# A nanobody interface on a beta/gamma crystallin

The target, a beta/gamma crystallin sequence from Allokutzneria: MKTVRAAAAVAVSLGLVLAGTPASAAPRLNCVKTKDSSEFLGRRAHAENTCAGTVSVKFVIDFDFDSDWRDVARGKKTSWGYQPLKARLDKVLIKYKGKDYVNEH

The starting nanobody (VHH): QVQLVESGGGSVQAGGSLRLSCAASGSTLSNYVLAWFRQAPGKGREGVAVIDGGASYADAVKGRFTISQDNAKNTLYLQMNSLKPEDTAMYYCAAVLKSSRIRRFSDPESYQYWGQGTQVTVSS

The two are predicted to dock like this:
Amino acid sequence: MKTVRAAAAVAVSLGLVLAGTPASAAPRLNCVKTKDSSEFLGRRAHAENTCAGTVSVKFVIDFDFDSDWRDVARGKKTSWGYQPLKARLDKVLIKYKGKDYVNEH
Amino acid sequence: QVQLVESGGGSVQAGGSLRLSCAASGSTLSNYVLAWFRQAPGKGREGVAVIDGGASYADAVKGRFTISQDNAKNTLYLQMNSLKPEDTAMYYCAAVLKSSRIRRFSDPESYQYWGQGTQVTVSS
């Protein structure tokens, strides 16, 4: 029984409260081109920033760890290698000009 | 039901090494996805390493930490090399049945069984 954690980690909730908002429905950002690919000893997720300014991206991987957030300047790319054979890119979380986007995969 | 008990924590200077152990009883570890998490003061619990056939690591520890398990000893390990002050945290082992088929390996809510933790302190 994990009574200890309930107090601190979980209850931080909701002081803000947009409880009815469908926050999980963040839109795709098409100026960031995202893909997942095979490579010799694993897989690699990619993001190429064709937006007009810097974005931040995070690769969310099924059956492996997610990447940290990384900034990608205009015109630049980043990638994240990952390995367990069953792992796949699930989505790319994107922050751009103070808004959140999700590119699903 | 599995019970998990961590040991091997302690104080060490930056650049040093520690090996954490997580002894399991009540069930065999081979039936579980196994993980190490850590929690620094004032922060949330974050995933460090997971083993489920293959090993997976948080970016911050790749190349420095190695997760392993010894099924004969029913024990999970975390070898921590090149320790940094930002590795200072309470370290927890965690488990969930492989039959649960979790997808989010670094999410604490994916895991059902937890140890009580062992403190690691890395000084400059």

The site centred on an exposed target loop, where aromatic Phe63 and Phe65 alternated with acidic Asp62, Asp64 and Asp66. In the binder's CDR3, Arg103 and Arg104 formed salt bridges with target aspartates, and Phe105 lay against the loop. In CDR2, Val50 met target Phe65, Asp52 paired with target Lys86, and Asp59 rested on target Trp80.

Numbering is sequential along each chain, not an antibody scheme. All structures and outcomes here were computed, not measured, and may be mistaken.

## CDR2 and CDR3 across the site

For G54Y+S56N, the model predicted greatly improved binding over the starting design. Binder Gly54 had made no stable contact, whereas tyrosine lay against target Gln83 and Pro84. Binder Asn56 gave up serine's contact with target Phe65, kept its hydrogen bond to Asp64 and added one to the Gly81 backbone.

The pose shifted, bringing binder Asp59 to target Arg70 and Asp68 while parting binder Asp52 from target Lys86. Aromatic rings often sit well on proline, and an amide reaches farther than serine's hydroxyl, so either replacement may have helped. This design became the current lead.

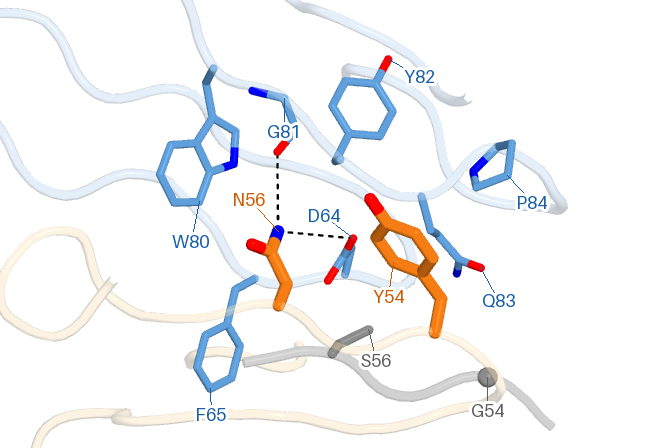
G54Y and S56N near target Asp64, Gly81, Gln83 and Pro84, with old side chains gray, new ones orange and target residues blue. Throughout, dashed lines are the polar contacts of just the one model drawn; the discussion ignores those that don't recur across predictions.

Per the model, D59G+R101H+F105Y+Y111H probably lowered affinity sharply. In the current lead, binder Asp59 had paired with target Arg70, and binder Phe105 had covered target Phe63 through Phe65. The binder's Arg101 and Tyr111 had only grazed that loop. No reliable pose emerged, so losing the aspartate's salt bridge was just one possible cause.

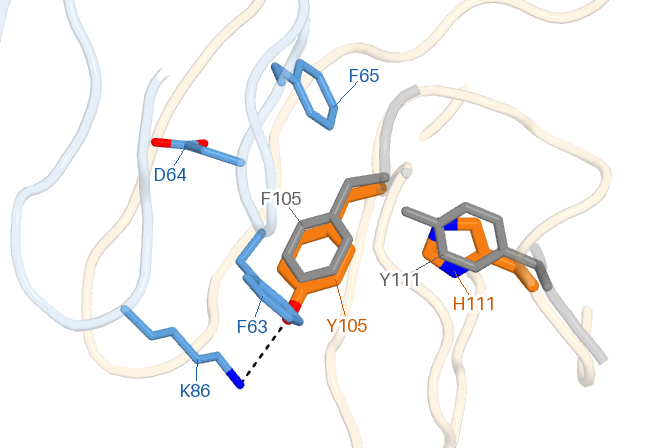
F105Y and Y111H with target Phe63, Asp64, Phe65 and Lys86.

With Y54G+A58R+F105P+Q112R, predicted target engagement fell far below the current lead's. Glycine abandoned target Gln83 and Pro84, and proline no longer reached target Phe65. Binder Arg58 gained a salt bridge with target Asp68, while binder Arg112 made no lasting contact. The new charge pairing apparently could not offset the loss of the aromatic rings.

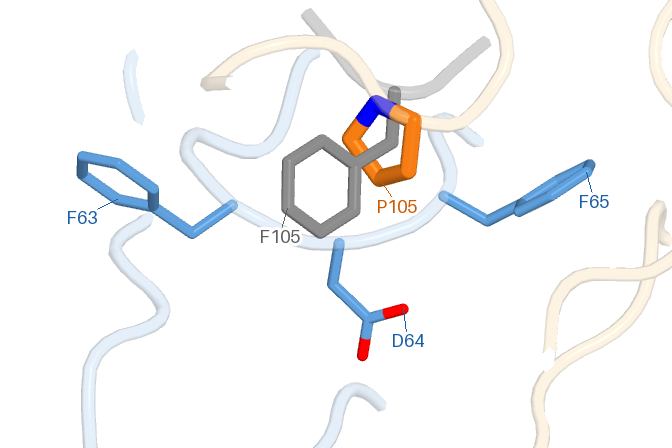
F105P beside target Phe63, Asp64 and Phe65.

## Binder position 54 and its surroundings

The Y54F+D59E+I102T+Y111I design was expected to lose much of the current lead's affinity. It removed the hydroxyl from the ring facing target Gln83 and Pro84, lengthened the acid paired with target Arg70, and altered side chains that had brushed the central loop. Without a dependable pose, the loss could not be assigned to any one replacement.

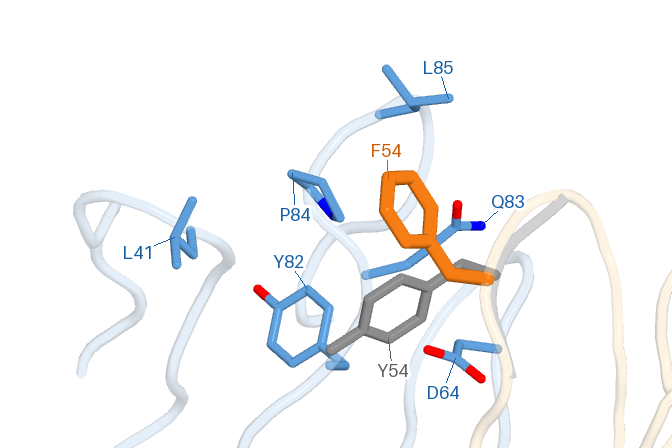
Y54F, laid onto the earlier design's pose, near target Tyr82, Gln83 and Pro84.

Set against the current lead, Y54V+A58S was inferior in modelled binding. Valine still touched target Gln83 but fell short of Pro84, while serine, like alanine before it, only skimmed target Phe65. Reduced coverage by the short, branched valine seemed the likelier explanation.

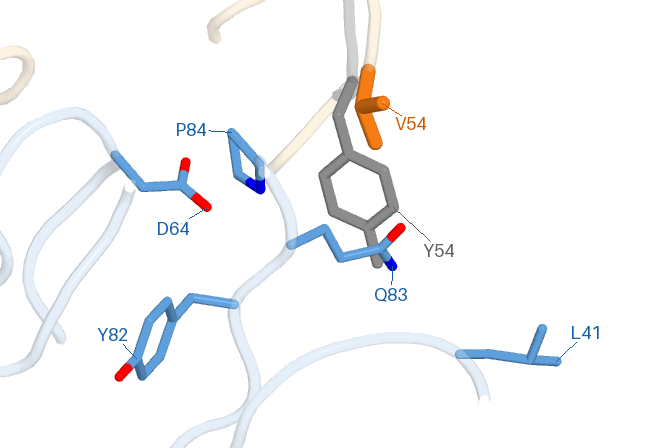
Y54V beside target Tyr82, Gln83 and Pro84.

The model's output for V50F+Y54W was severely impaired binding. Binder Val50 had rested on target Phe65, and binder Tyr54 on target Gln83 and Pro84. Both replacements added bulk where the proteins already met, making crowding plausible, but there was no trustworthy pose to show it.

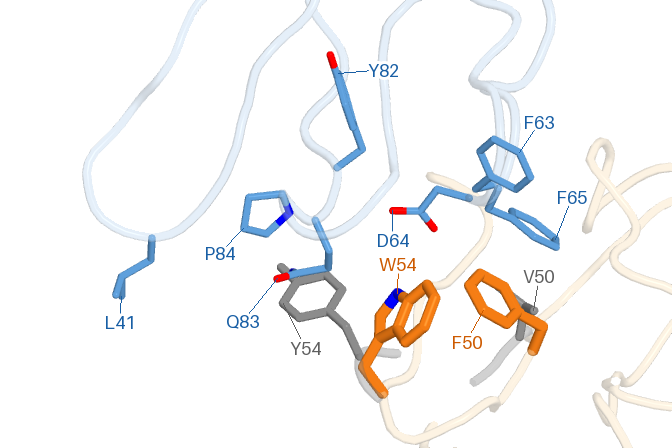
V50F and Y54W with target Phe63, Phe65, Gln83 and Pro84.

According to the model, Y54G+A55T+N56A+F105Y probably weakened affinity greatly. Glycine lost tyrosine's contacts, and the neighbouring threonine only grazed target Pro84. Alanine could not make asparagine's hydrogen bonds to target Asp64 and Gly81. Binder Tyr105 stayed on target Phe63 and hydrogen-bonded to Lys86, but left Asp64 and Phe65. Several starting contacts returned, suggesting that the earlier CDR2 gains had been undone.

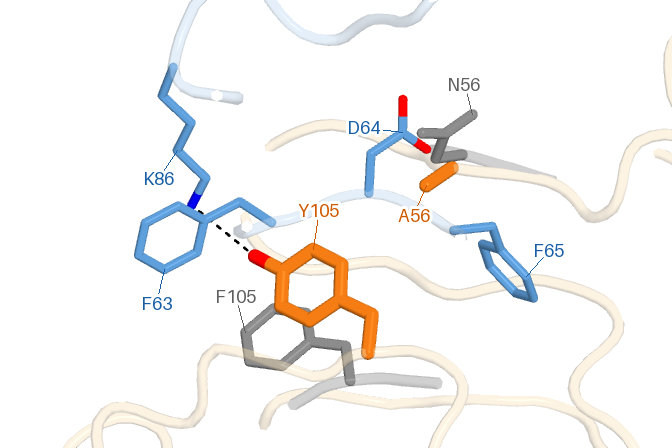
N56A and F105Y near target Phe63, Asp64, Phe65 and Lys86, with the old binder laid onto the new pose.

The computed effect of Y54T+D59Y+R101W+S106R was far weaker engagement than the current lead's. It shrank the side chain facing target Pro84, removed the charge paired with target Arg70, and put tryptophan near target Phe63. A long arginine also replaced binder Ser106, which had hydrogen-bonded to the backbone of target Asp66. The binder could not be placed reliably, leaving the new contacts unknown.

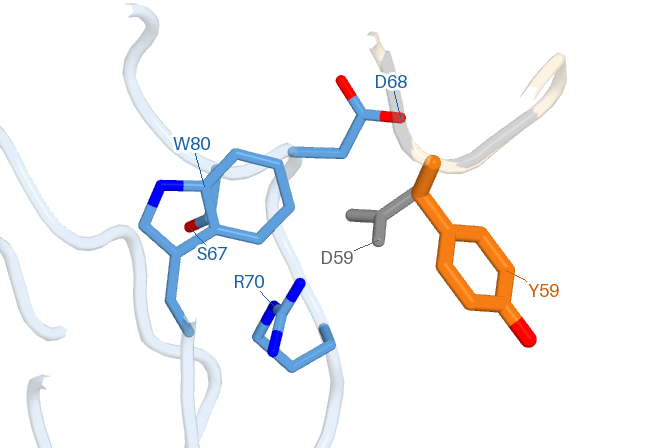
D59Y, laid onto the earlier design's pose, near target Ser67, Asp68, Arg70 and Trp80.

The Y54R+R104S design was predicted to lose affinity by a wide margin. Binder Arg104 had formed salt bridges with target Asp62 and Asp90, which a small, neutral serine could not reproduce. The ring against target Pro84 also gave way to a flexible, charged chain. Either loss could have mattered, and no convincing pose emerged.

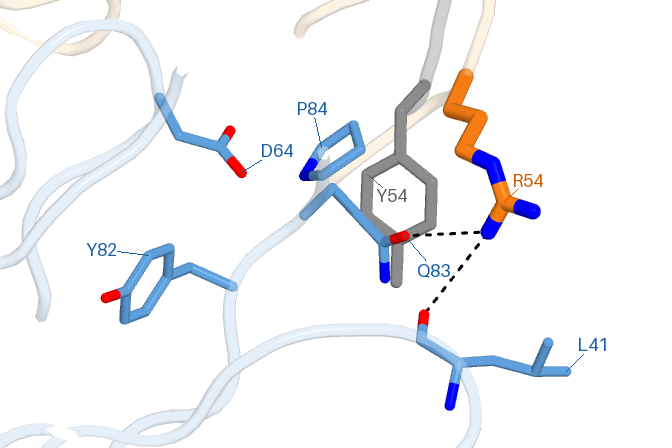
Y54R with target Asp64, Tyr82, Gln83 and Pro84.

## Around the target's Phe63 and Phe65

Compared with the current lead, V50M+F105S showed far inferior predicted binding. Methionine maintained valine's contact with target Phe65. Serine remained beside target Asp64 and Phe65 but lost Phe63, and binder Asp59 lost its hydrogen bond to the backbone of target Asp68. A small polar residue probably covered this aromatic patch poorly, although methionine may have contributed.

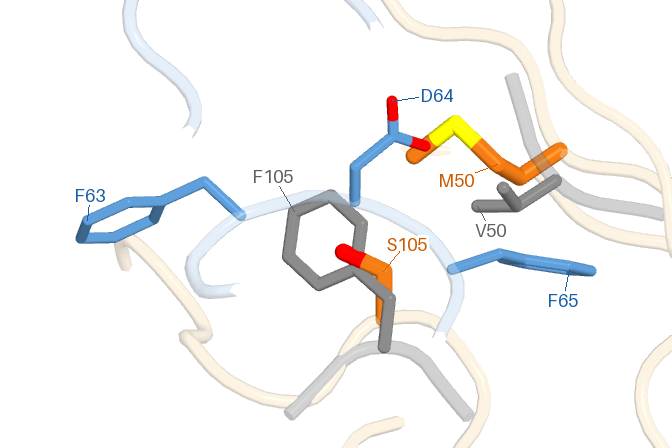
V50M and F105S beside target Phe63, Asp64 and Phe65.

For R101G+F105I, the model reported impaired binding. Glycine removed a faint contact with target Phe63, while isoleucine kept target Phe63 and Asp64 but missed Phe65. The pose shifted, drawing binder Asp59 away from target Asp68. Hydrophobicity alone seemed insufficient at binder position 105, where a ring's breadth may have mattered.

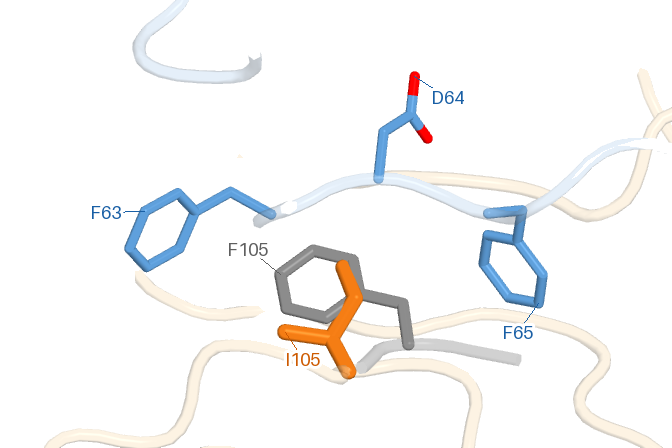
F105I with target Phe63, Asp64 and Phe65.

Per the model, Y54H+I102E probably reduced affinity. Histidine retained tyrosine's contact with target Gln83 but not Pro84. Glutamate, like isoleucine, only brushed target Phe63. The smaller ring or the extra negative charge near an acidic site could have been responsible.

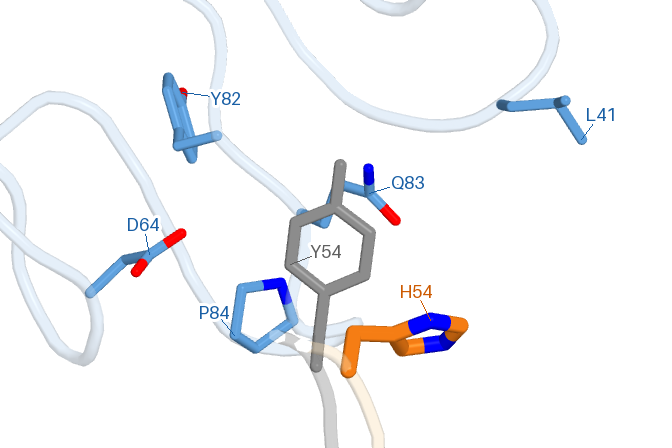
Y54H near target Tyr82, Gln83 and Pro84.

With Y57N+R103M+F105Y+D107N, predicted engagement improved relative to the current lead. Binder Met103 traded arginine's salt bridge with target Asp62 for a packing contact, preserving the backbone-to-backbone hydrogen bond with target Phe63. Binder Tyr105 spanned target Phe63 through Phe65 as phenylalanine had, and binder Asp52 regained its salt bridge with target Lys86.

Binder Asn57 remained marginal to the interface, and binder Asn107 made no stable contact. Methionine may have suited the aromatic surface, and removing an aspartate may have eased repulsion from the acidic site, but the contacts did not single out a cause. All four replacements were carried forward in the new lead.

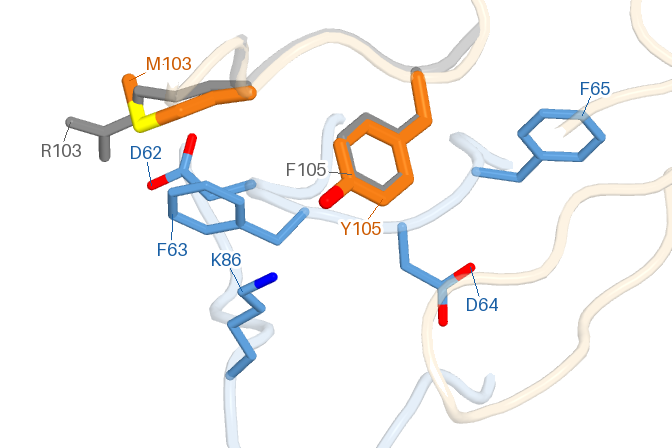
R103M and F105Y with target Asp62, Phe63, Asp64, Phe65 and Lys86.

## Facing the target's Gln83 and Pro84

The Y54L+N57V design was expected to lose affinity relative to this lead. Leucine kept target Gln83 and Pro84 and even reached Leu85, while valine, like asparagine, skimmed target Phe65 and Trp80. The contacts did not explain the decline: touching more residues was no guarantee of a better prediction.

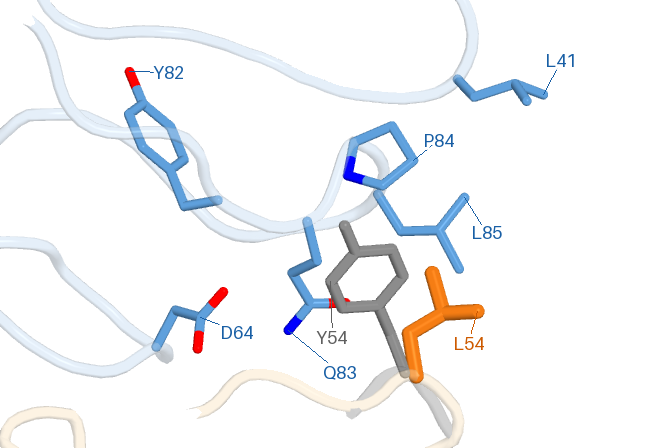
Y54L beside target Gln83, Pro84 and Leu85.

Set against the same lead, Y54L+N57L was far inferior in computed binding. It again replaced the ring on target Gln83 and Pro84, but yielded no reliable pose. Only leucine in place of valine at binder position 57 distinguished it from the preceding design, so that lightly contacting position mattered here. Size alone was an unlikely reason, since tyrosine had fitted there earlier.

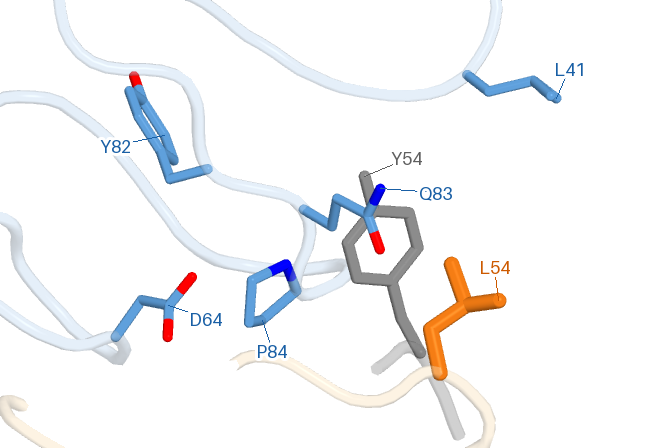
Y54L with target Asp64, Tyr82, Gln83 and Pro84.

The model's verdict on Y54G+Y105P was greatly impaired binding. The design removed the rings covering target Gln83 and Pro84 and target Phe63 through Phe65, and proline may also have constrained the CDR3 backbone. No dependable pose was available to test either explanation.

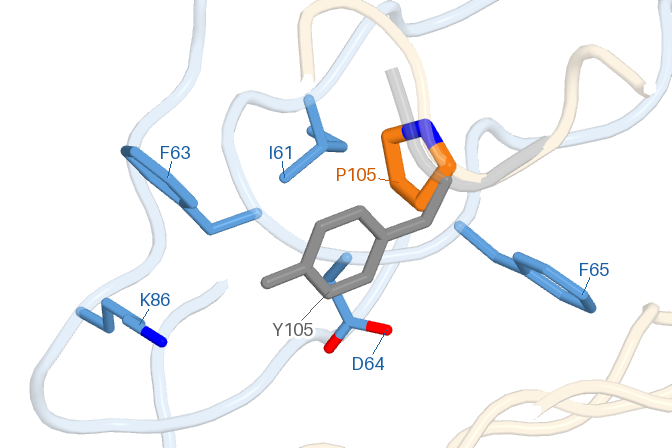
Y105P, laid onto the earlier design's pose, near target Phe63, Asp64 and Phe65.

## The whole interface

The best design overall carried G54Y+S56N+Y57N+R103M+F105Y+D107N, and its predicted binding was far better than the starting nanobody's, with a confidently modelled interface.

Its sequence: QVQLVESGGGSVQAGGSLRLSCAASGSTLSNYVLAWFRQAPGKGREGVAVIDGYANNADAVKGRFTISQDNAKNTLYLQMNSLKPEDTAMYYCAAVLKSSRIMRYSNPESYQYWGQGTQVTVSS

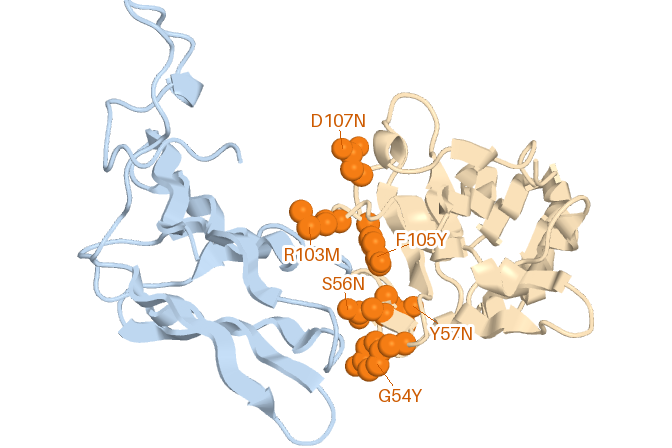
The final complex, with the target pale blue, the binder pale orange and side chains that differ from the start as orange spheres.

The predictions favored broad aromatic side chains at binder positions 54 and 105: tyrosine against target Gln83 and Pro84, and tyrosine or phenylalanine across target Phe63 through Phe65. Beside them, compact binder Val50 met target Phe65. Binder position 103 held the backbone of target Phe63 and did not need a positive charge in the final combination.

The favored designs also kept a polar network. Binder Asn56 hydrogen-bonded to target Asp64 and Gly81, and binder Ser106 to target Asp66. Binder Asp59 paired with target Arg70, binder Arg104 with target Asp62 and Asp90, and, in the best design, binder Asp52 with target Lys86.

The predictions disfavored designs that replaced binder Tyr54, removed the aromatic ring at 105, enlarged Val50, or replaced Asp59 or Arg104. Because replacements always came in groups, these preferences applied more firmly to combinations than to any single residue.